# A minibinder against Riemerella anatipestifer ZapB

The binder covers a largely hydrophobic, helical surface on the cell division protein ZapB. Its first helix lies across two stretches that are far apart in the target's sequence, while its second helix and the following loop touch the edges. All structures and binding effects here are computed, so they are plausible estimates rather than measurements.

Target: MNFATTKERIIQYIDFKGIKIKDFYKKTGIKRGFLDSDKLKSSVSDVFLAIIFATFNDVNPIWLITGEGEMLKTHKHYTTEQSALSTVAEPNEGGYNKYISALEDKIKLLEENRLLSQEIKQLQERINRLEQENYAIQKQLQNRAAG

Starting design, the initial lead: DDDDDSDDDRARLLRILVVALIVAEGFQQLEEEGIEVDLVRLVAAAFRLYDARRKKYPDPPELVYDEADLRVLLRYLQQ

In silico complex, binder last:
């Protein structure tokens, strides 16, 4: 049915997105030659697949690897349009998409926690400096009163 | 039989996707700190992190990767 290779589907994807081949190499860091016409029949390593999915997060990974399904992900939160229908039975692929969405949410939470931790650290350092300045001023006032 | 191969393909895909998510976060953090990074080495380090975590927690993923896991990934990249 679908006899295109994963590399041929990568080309289909970047053509569809209007991404030039040189921009693909620039964004991924993959060496030129990967998508050369004489190499389109070779397989793609798991390392390169992970790079591509990290770089182009809207491509459907099942479609890229197998050719089945849609080229692009459907990113739907259960809490948006389907809160009233959450009890309805979903296709088996619905479980996979729910899992991927949860992974993406956890990565966002990790980044938010890291940024908040950096801000908290910076604020704590500023508080410490202000406390040291206040202590120094109080010590100078005591010295003047004593002396 | 064929169903067993399908389950292996799903596990392989999950491993790739978790690594991709870890790489995306780690790469962004390194760029913010001005550290130039080779994506191939970053991905290789993330596969090492994922495989180590799967030995420790072999059940289907509770895919919680926290700041400690990210620090391990960054340490691997500096080797």
């Amino acid at each position: 049915m679908n006899f295109a290779t994963t590399k041929e589907r990568i080309i289909q994807y970047i053509d569809f997105k209007g991404i030039k081949i040189k921009d693909f190499y620039k964004k991924t860091g993959i060496k030129r030659g990967f998508l050369d016409s004489d190499k389109l029949k070779s397989s793609v390593s798991d390392v390169f697949l992970a790079i591509i999915f990290a770089t182009f997060n809207d491509v459907n990974p099942i479609w890229l690897i197998t050719g089945e399904g849609e080229m692009l992900k459907t990113h739907k939160h259960y809490t948006t349009e389907q809160s009233a229908l959450s009890t309805v039975a979903e296709p088996n692929e619905g479980g996979y998409n729910k899992y991927i969405s949860a992974l993406e949410d956890k990565i966002k939470l990790l980044e938010e926690n890291r940024l908040l931790s950096q801000e908290i650290k910076q604020l704590q350092e500023r508080i410490n400096r202000l406390e040291q300045e206040n202590y120094a001023i109080q010590k100078q006032l005591q010295n003047r009163a004593a002396g | 039989d064929d169903d067993d191969d399908s389950d292996d393909d799903r596990a392989r895909l999950l491993r790739i996707l978790v690594v991709a998510l870890i790489v995306a976060e780690g790469f962004q953090q390194l760029e913010e700190e001005g550290i130039e990074v080779d994506l191939v080495r970053l991905v290789a380090a993330a596969f090492r992190l994922y495989d180590a975590r799967r030995k420790k927690y072999p059940d289907p993923p509770e895919l919680v990767y926290d700041e400690a896991d990210l620090r391990v990934l960054l340490r691997y990249l500096q080797q």

## 1. D2N and A24L

With D2N and A24L, predicted affinity is far lower. Binder Asp2 is a loop residue with no lasting target contact, and Ala24, in helix 1, only grazes target Ala54. Leucine could crowd that spot, but the mutant has no reliable pose to confirm it.

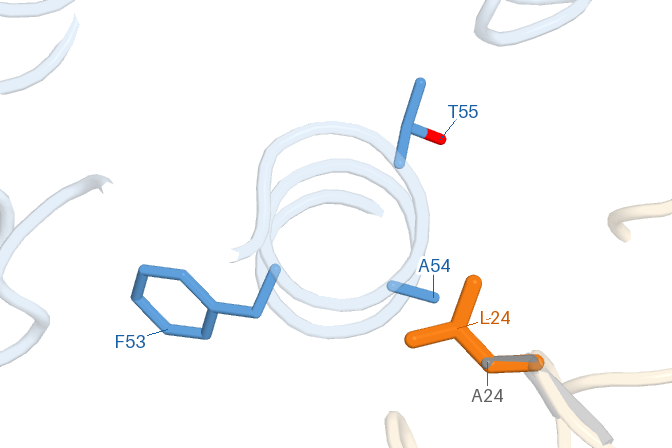
A24L overlaid on the earlier pose near target Phe53, Ala54 and Thr55, with the old side chain gray, the new one orange and the target blue. Here and below, any dashes link polar atoms that lie close in one sampled model; the description keeps to bonds found in a majority of the models.

## 2. I16R and A20Y

I16R and A20Y are predicted to destabilize the complex severely. In helix 1, Ile16 rests against target Asp46, Leu49, Ala50 and Phe53, and Ala20 against Ala50, Phe53 and Ala54. No dependable pose remains. Burying a charge or inserting a ring could each disrupt this mostly nonpolar patch.

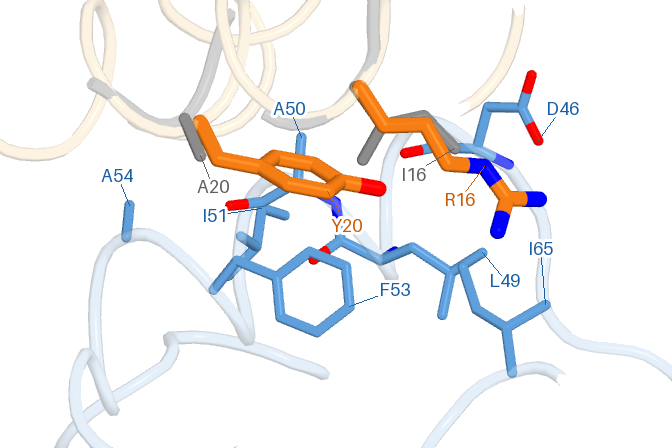
I16R and A20Y overlaid on the earlier pose around target Asp46, Ala50 and Phe53.

## 3. A20I and E67V

Predicted binding is much weaker with A20I and E67V, and the binder's placement becomes uncertain. Its Glu67, in helix 3, has no regular target contact, so suspicion falls on position 20. Even a hydrophobic side chain may be too large against target Ala50, Phe53 and Ala54.

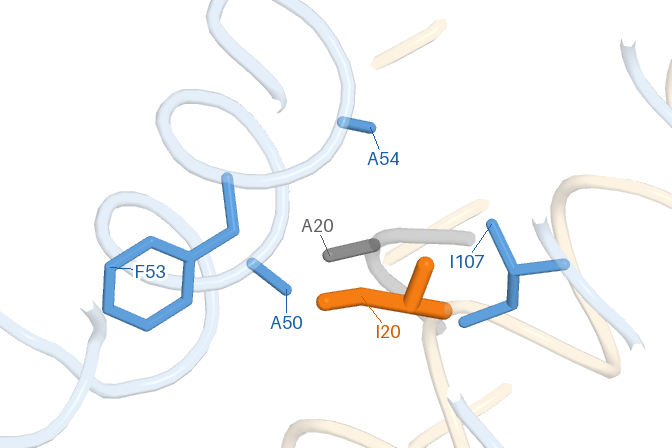
A20I beside target Ala50, Phe53 and Ala54.

## 4. E25R and P61K

E25R and P61K are predicted to be harmful. The binder's Glu25 in helix 1 touches target Leu110 and its loop Pro61 touches Tyr99, but neither replacement keeps a contact. Binder Arg12 gains a hydrogen bond to the target's Val44 backbone, while Leu17 and Ala20 lose Phe53 and Ala20 also loses Ala50, suggesting that the helix shifts.

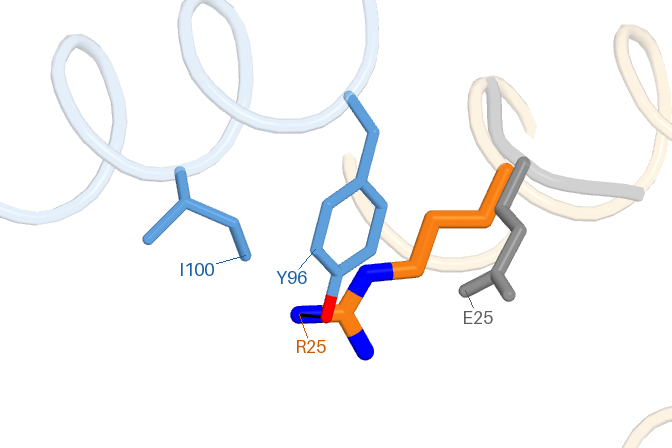
E25R near target Tyr96 and Ile100, with the old binder overlaid on the new pose.

## 5. D2N and V43A

Predicted affinity increases with D2N and V43A, making this mutant the current lead. Binder position 2 still has no lasting contact. In helix 2, Val43 touches target Val47 and Ile51, whereas alanine keeps only Ile51. A smaller side chain may let the helix settle closer, though neither change is tested alone.

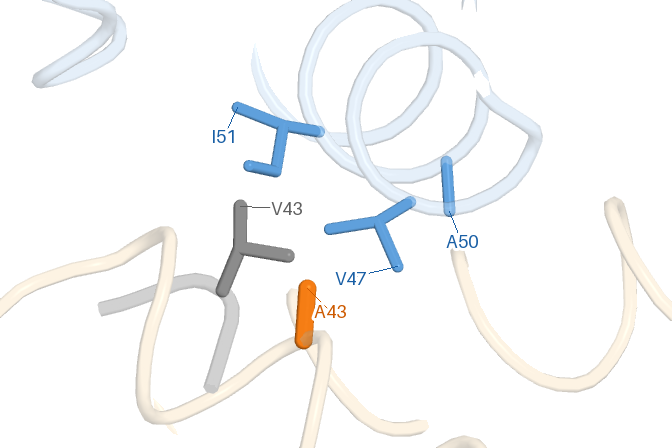
V43A beside target Val47, Ala50 and Ile51.

## 6. A43Q and Y65R

A43Q and Y65R are predicted to be very harmful, and no credible pose emerges. Glutamine puts a longer, polar side chain where binder Ala43 meets target Ile51. Arginine replaces a loop tyrosine that brushes target Lys106, possibly bringing like charges together. Either could be responsible.

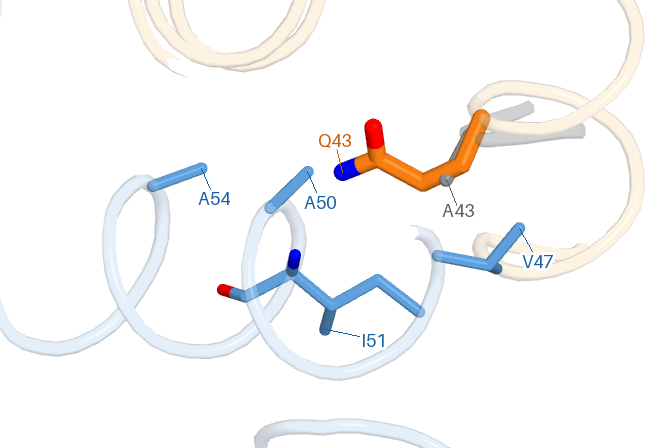
A43Q overlaid on the earlier pose near target Val47, Ala50 and Ile51.

## 7. A20K and E31D

With A20K and E31D, predicted affinity decreases sharply and the pose is unresolved. Binder Glu31, in helix 1, only skims target Arg114 and Gln118, and aspartate keeps its charge. Lysine is the likelier problem, bringing length and charge to the nonpolar site at target Ala50, Phe53 and Ala54.

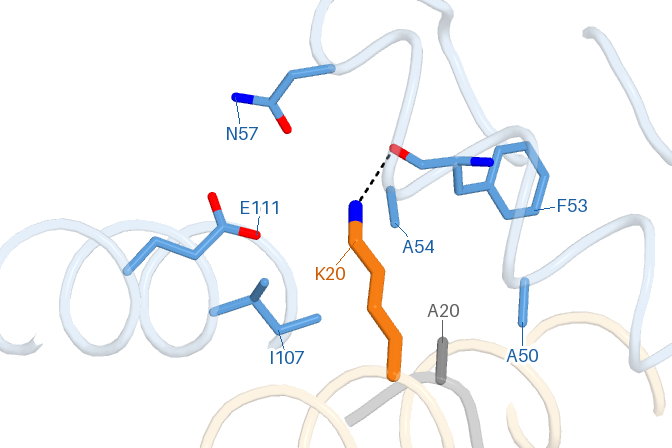
A20K beside target Ala50, Phe53 and Ala54.

## 8. L13I and L14V

L13I and L14V are predicted to be harmless, and the current lead stays. In helix 1, position 13 keeps target Ile100 and adds Ile62 and Ile65. Position 14 goes from grazing Leu103 to packing against Tyr96, Tyr99 and Ile100. This patch seems to accept different branched hydrophobic residues without rewarding the added contacts.

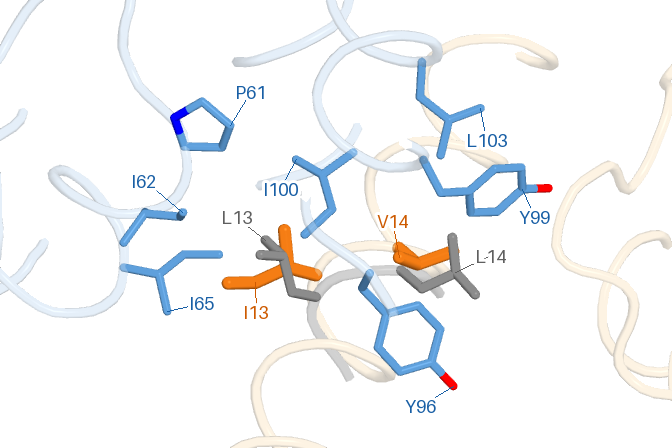
L13I and L14V among target Ile62, Ile65, Tyr96, Tyr99 and Ile100.

## 9. R10Q and A24L

R10Q and A24L leave predicted affinity about level, so neither is kept. In helix 1, Gln10 retains arginine's contact with target Tyr96 but loses the salt bridge to Glu93. Leu24 packs against target Ala54 and Ile107, where alanine only brushes Ala54 and Leu110, and binder Leu21 gains Leu110. Leucine therefore can fit here, and the contacts do not explain mutant 1.

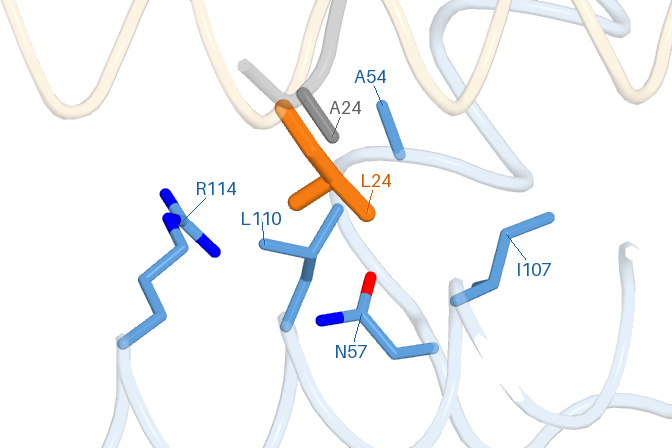
A24L beside target Ala54, Ile107 and Leu110.

## 10. R12H and F47I

Predicted binding is weaker with R12H and F47I. In helix 1, histidine replaces Arg12's salt bridge and packing at target Asp46 with a hydrogen bond. In helix 2, isoleucine keeps Phe47's contacts with target Asp46 and Val47 but misses Ala50. Lost charge pairing, lost coverage or both seem to outweigh new contacts from binder Ala43 and Glu62.

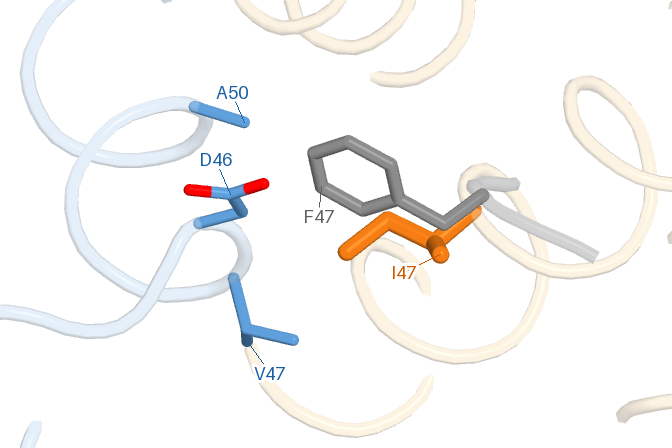
F47I beside target Asp46, Val47 and Ala50.

## 11. V18S and L63F

V18S and L63F are predicted to stabilize the complex, and both pass into the current lead. In helix 1, Val18 packs against target Leu103, while serine only grazes Leu103 and Tyr99. Loop residue Leu63 has no lasting contact in the previous lead, but Phe63 makes a backbone hydrogen bond to target Tyr99. The pair may seat the loop better, though their contributions cannot be separated.

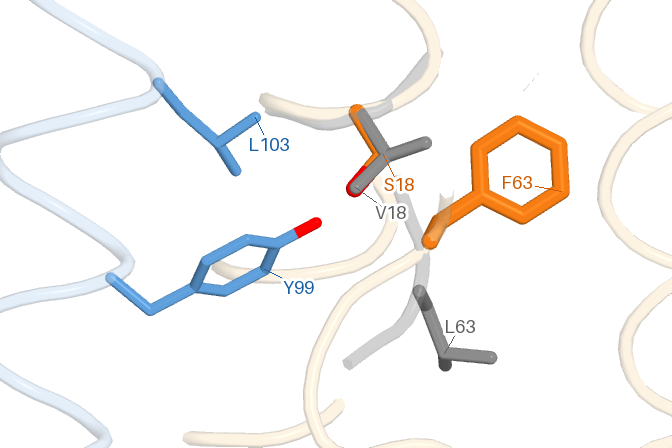
V18S and L63F beside target Tyr99 and Leu103.

## 12. D3P and D8T

Predicted affinity is essentially unchanged by D3P and D8T, which are not retained. Neither binder position, in the opening loop and helix 1 respectively, engages the target before or after. Binder Leu14, Ala24 and Phe27 lose contacts with target Ile100, Leu110 and Arg114, respectively, at no evident cost.

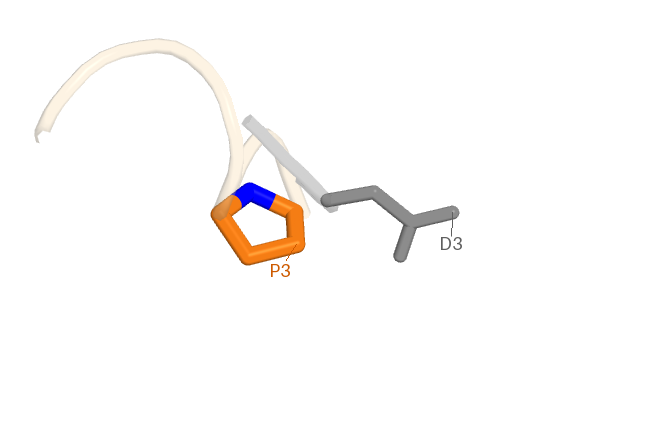
D3P, with no target residue near enough to draw.

## 13. D9R and L13I

D9R and L13I are predicted to be neutral, leaving the current lead in place. In helix 1, Arg9 touches target Thr66 and pairs with Glu68, where aspartate has no lasting contact. Ile13 keeps target Ile62 and trades Ile100 for Ile65. Any gain may be offset as binder Glu31 loses its salt bridge to Arg114 and Glu62 leaves Tyr99.

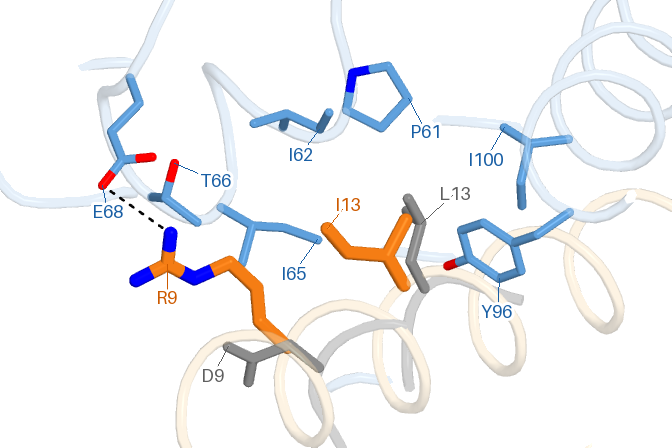
D9R and L13I near target Ile62, Ile65, Thr66 and Glu68.

## 14. A20D and L39W

A20D and L39W are predicted to destabilize the complex greatly, leaving no trustworthy pose. Aspartate at binder position 20 would bury a charge against target Ala50, Phe53 and Ala54. Tryptophan may also overfill the space where Leu39, in helix 2, meets target Thr28 and Ile51.

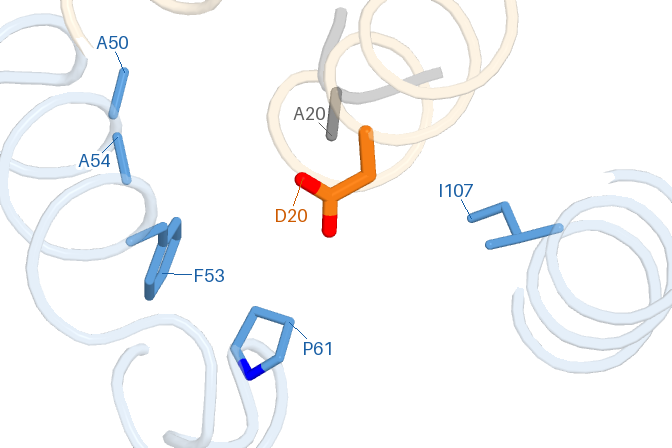
A20D beside target Ala50, Phe53 and Ala54.

## 15. L21I and Q28R

With L21I and Q28R, predicted binding is about as strong, and the current lead stands. In helix 1, Ile21 keeps target Lys106 and Ile107 while exchanging Leu110 for Leu103. Arg28 lies against target Arg114, which glutamine only skims, and binder Arg10 loses its backbone hydrogen bond to Tyr96. These exchanges appear to balance out.

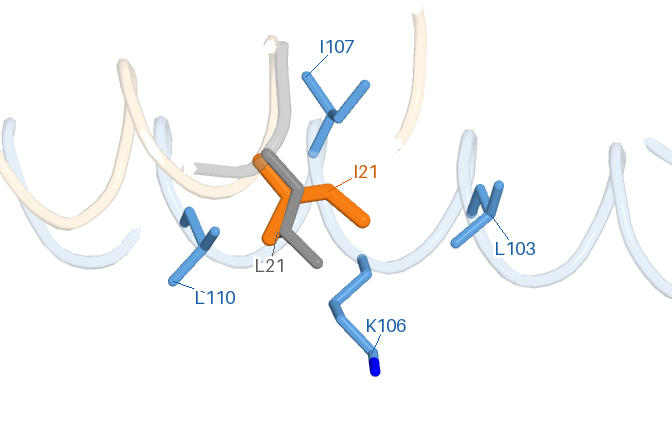
L21I among target Leu103, Lys106, Ile107 and Leu110.

## 16. L14Q and A20M

Predicted affinity is much lower with L14Q and A20M, and no reliable pose forms. Glutamine makes binder position 14 polar where leucine meets target Tyr99 and Ile100. Methionine, though flexible and nonpolar, may not fit Ala20's place against target Ala50, Phe53 and Ala54.

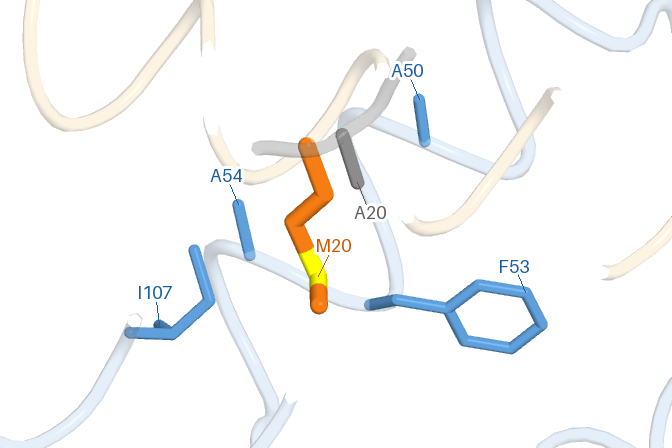
A20M beside target Ala50, Phe53 and Ala54.

## The best design

Mutant 11 is the best overall, carrying D2N, V18S, V43A and L63F. Its modelled interface is confident, and its predicted binding is far stronger than the starting design's.

Final design: DNDDDSDDDRARLLRILSVALIVAEGFQQLEEEGIEVDLVRLAAAAFRLYDARRKKYPDPPEFVYDEADLRVLLRYLQQ

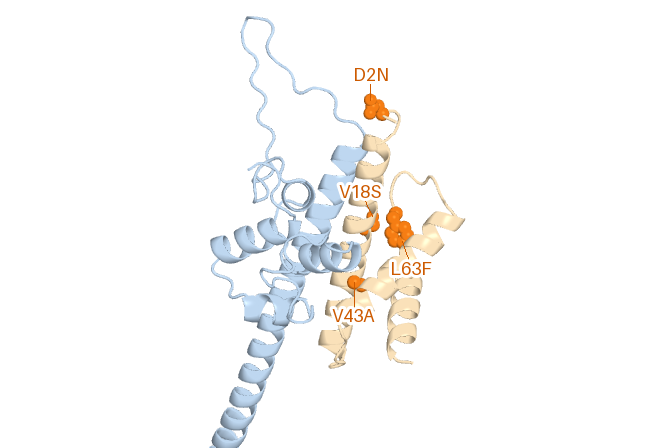
The final complex, with the target pale blue, the binder pale orange and side chains that differ from the start as orange spheres.

## What this target wants

The predictions favor a hydrophobic face on binder helix 1. Ile16, Leu17 and Ala20 cover target Phe53 and its neighbors, while branched nonpolar residues at 13, 14 and 21 meet the Ile62 patch and the helix from Tyr99 to Leu110. Alanine looks especially important at 20. Every replacement there, whether aromatic, aliphatic or charged, accompanies a large predicted loss, although each comes with another change.

Around this core, the favored design has Arg12 and Arg15 paired with target Asp46, Phe47 over Ala50, and Leu39 and a small Ala43 against Ile51. Ser18 and Phe63 are favored together, with the loop hydrogen bonded to target Tyr99.

The predictions argue against bulk or charge at binder position 20 and, less certainly, against long polar residues at 14, 16 and 43, tryptophan at 39, and the E25R and P61K pair. New contacts at the rim, even a salt bridge, do not necessarily raise predicted affinity.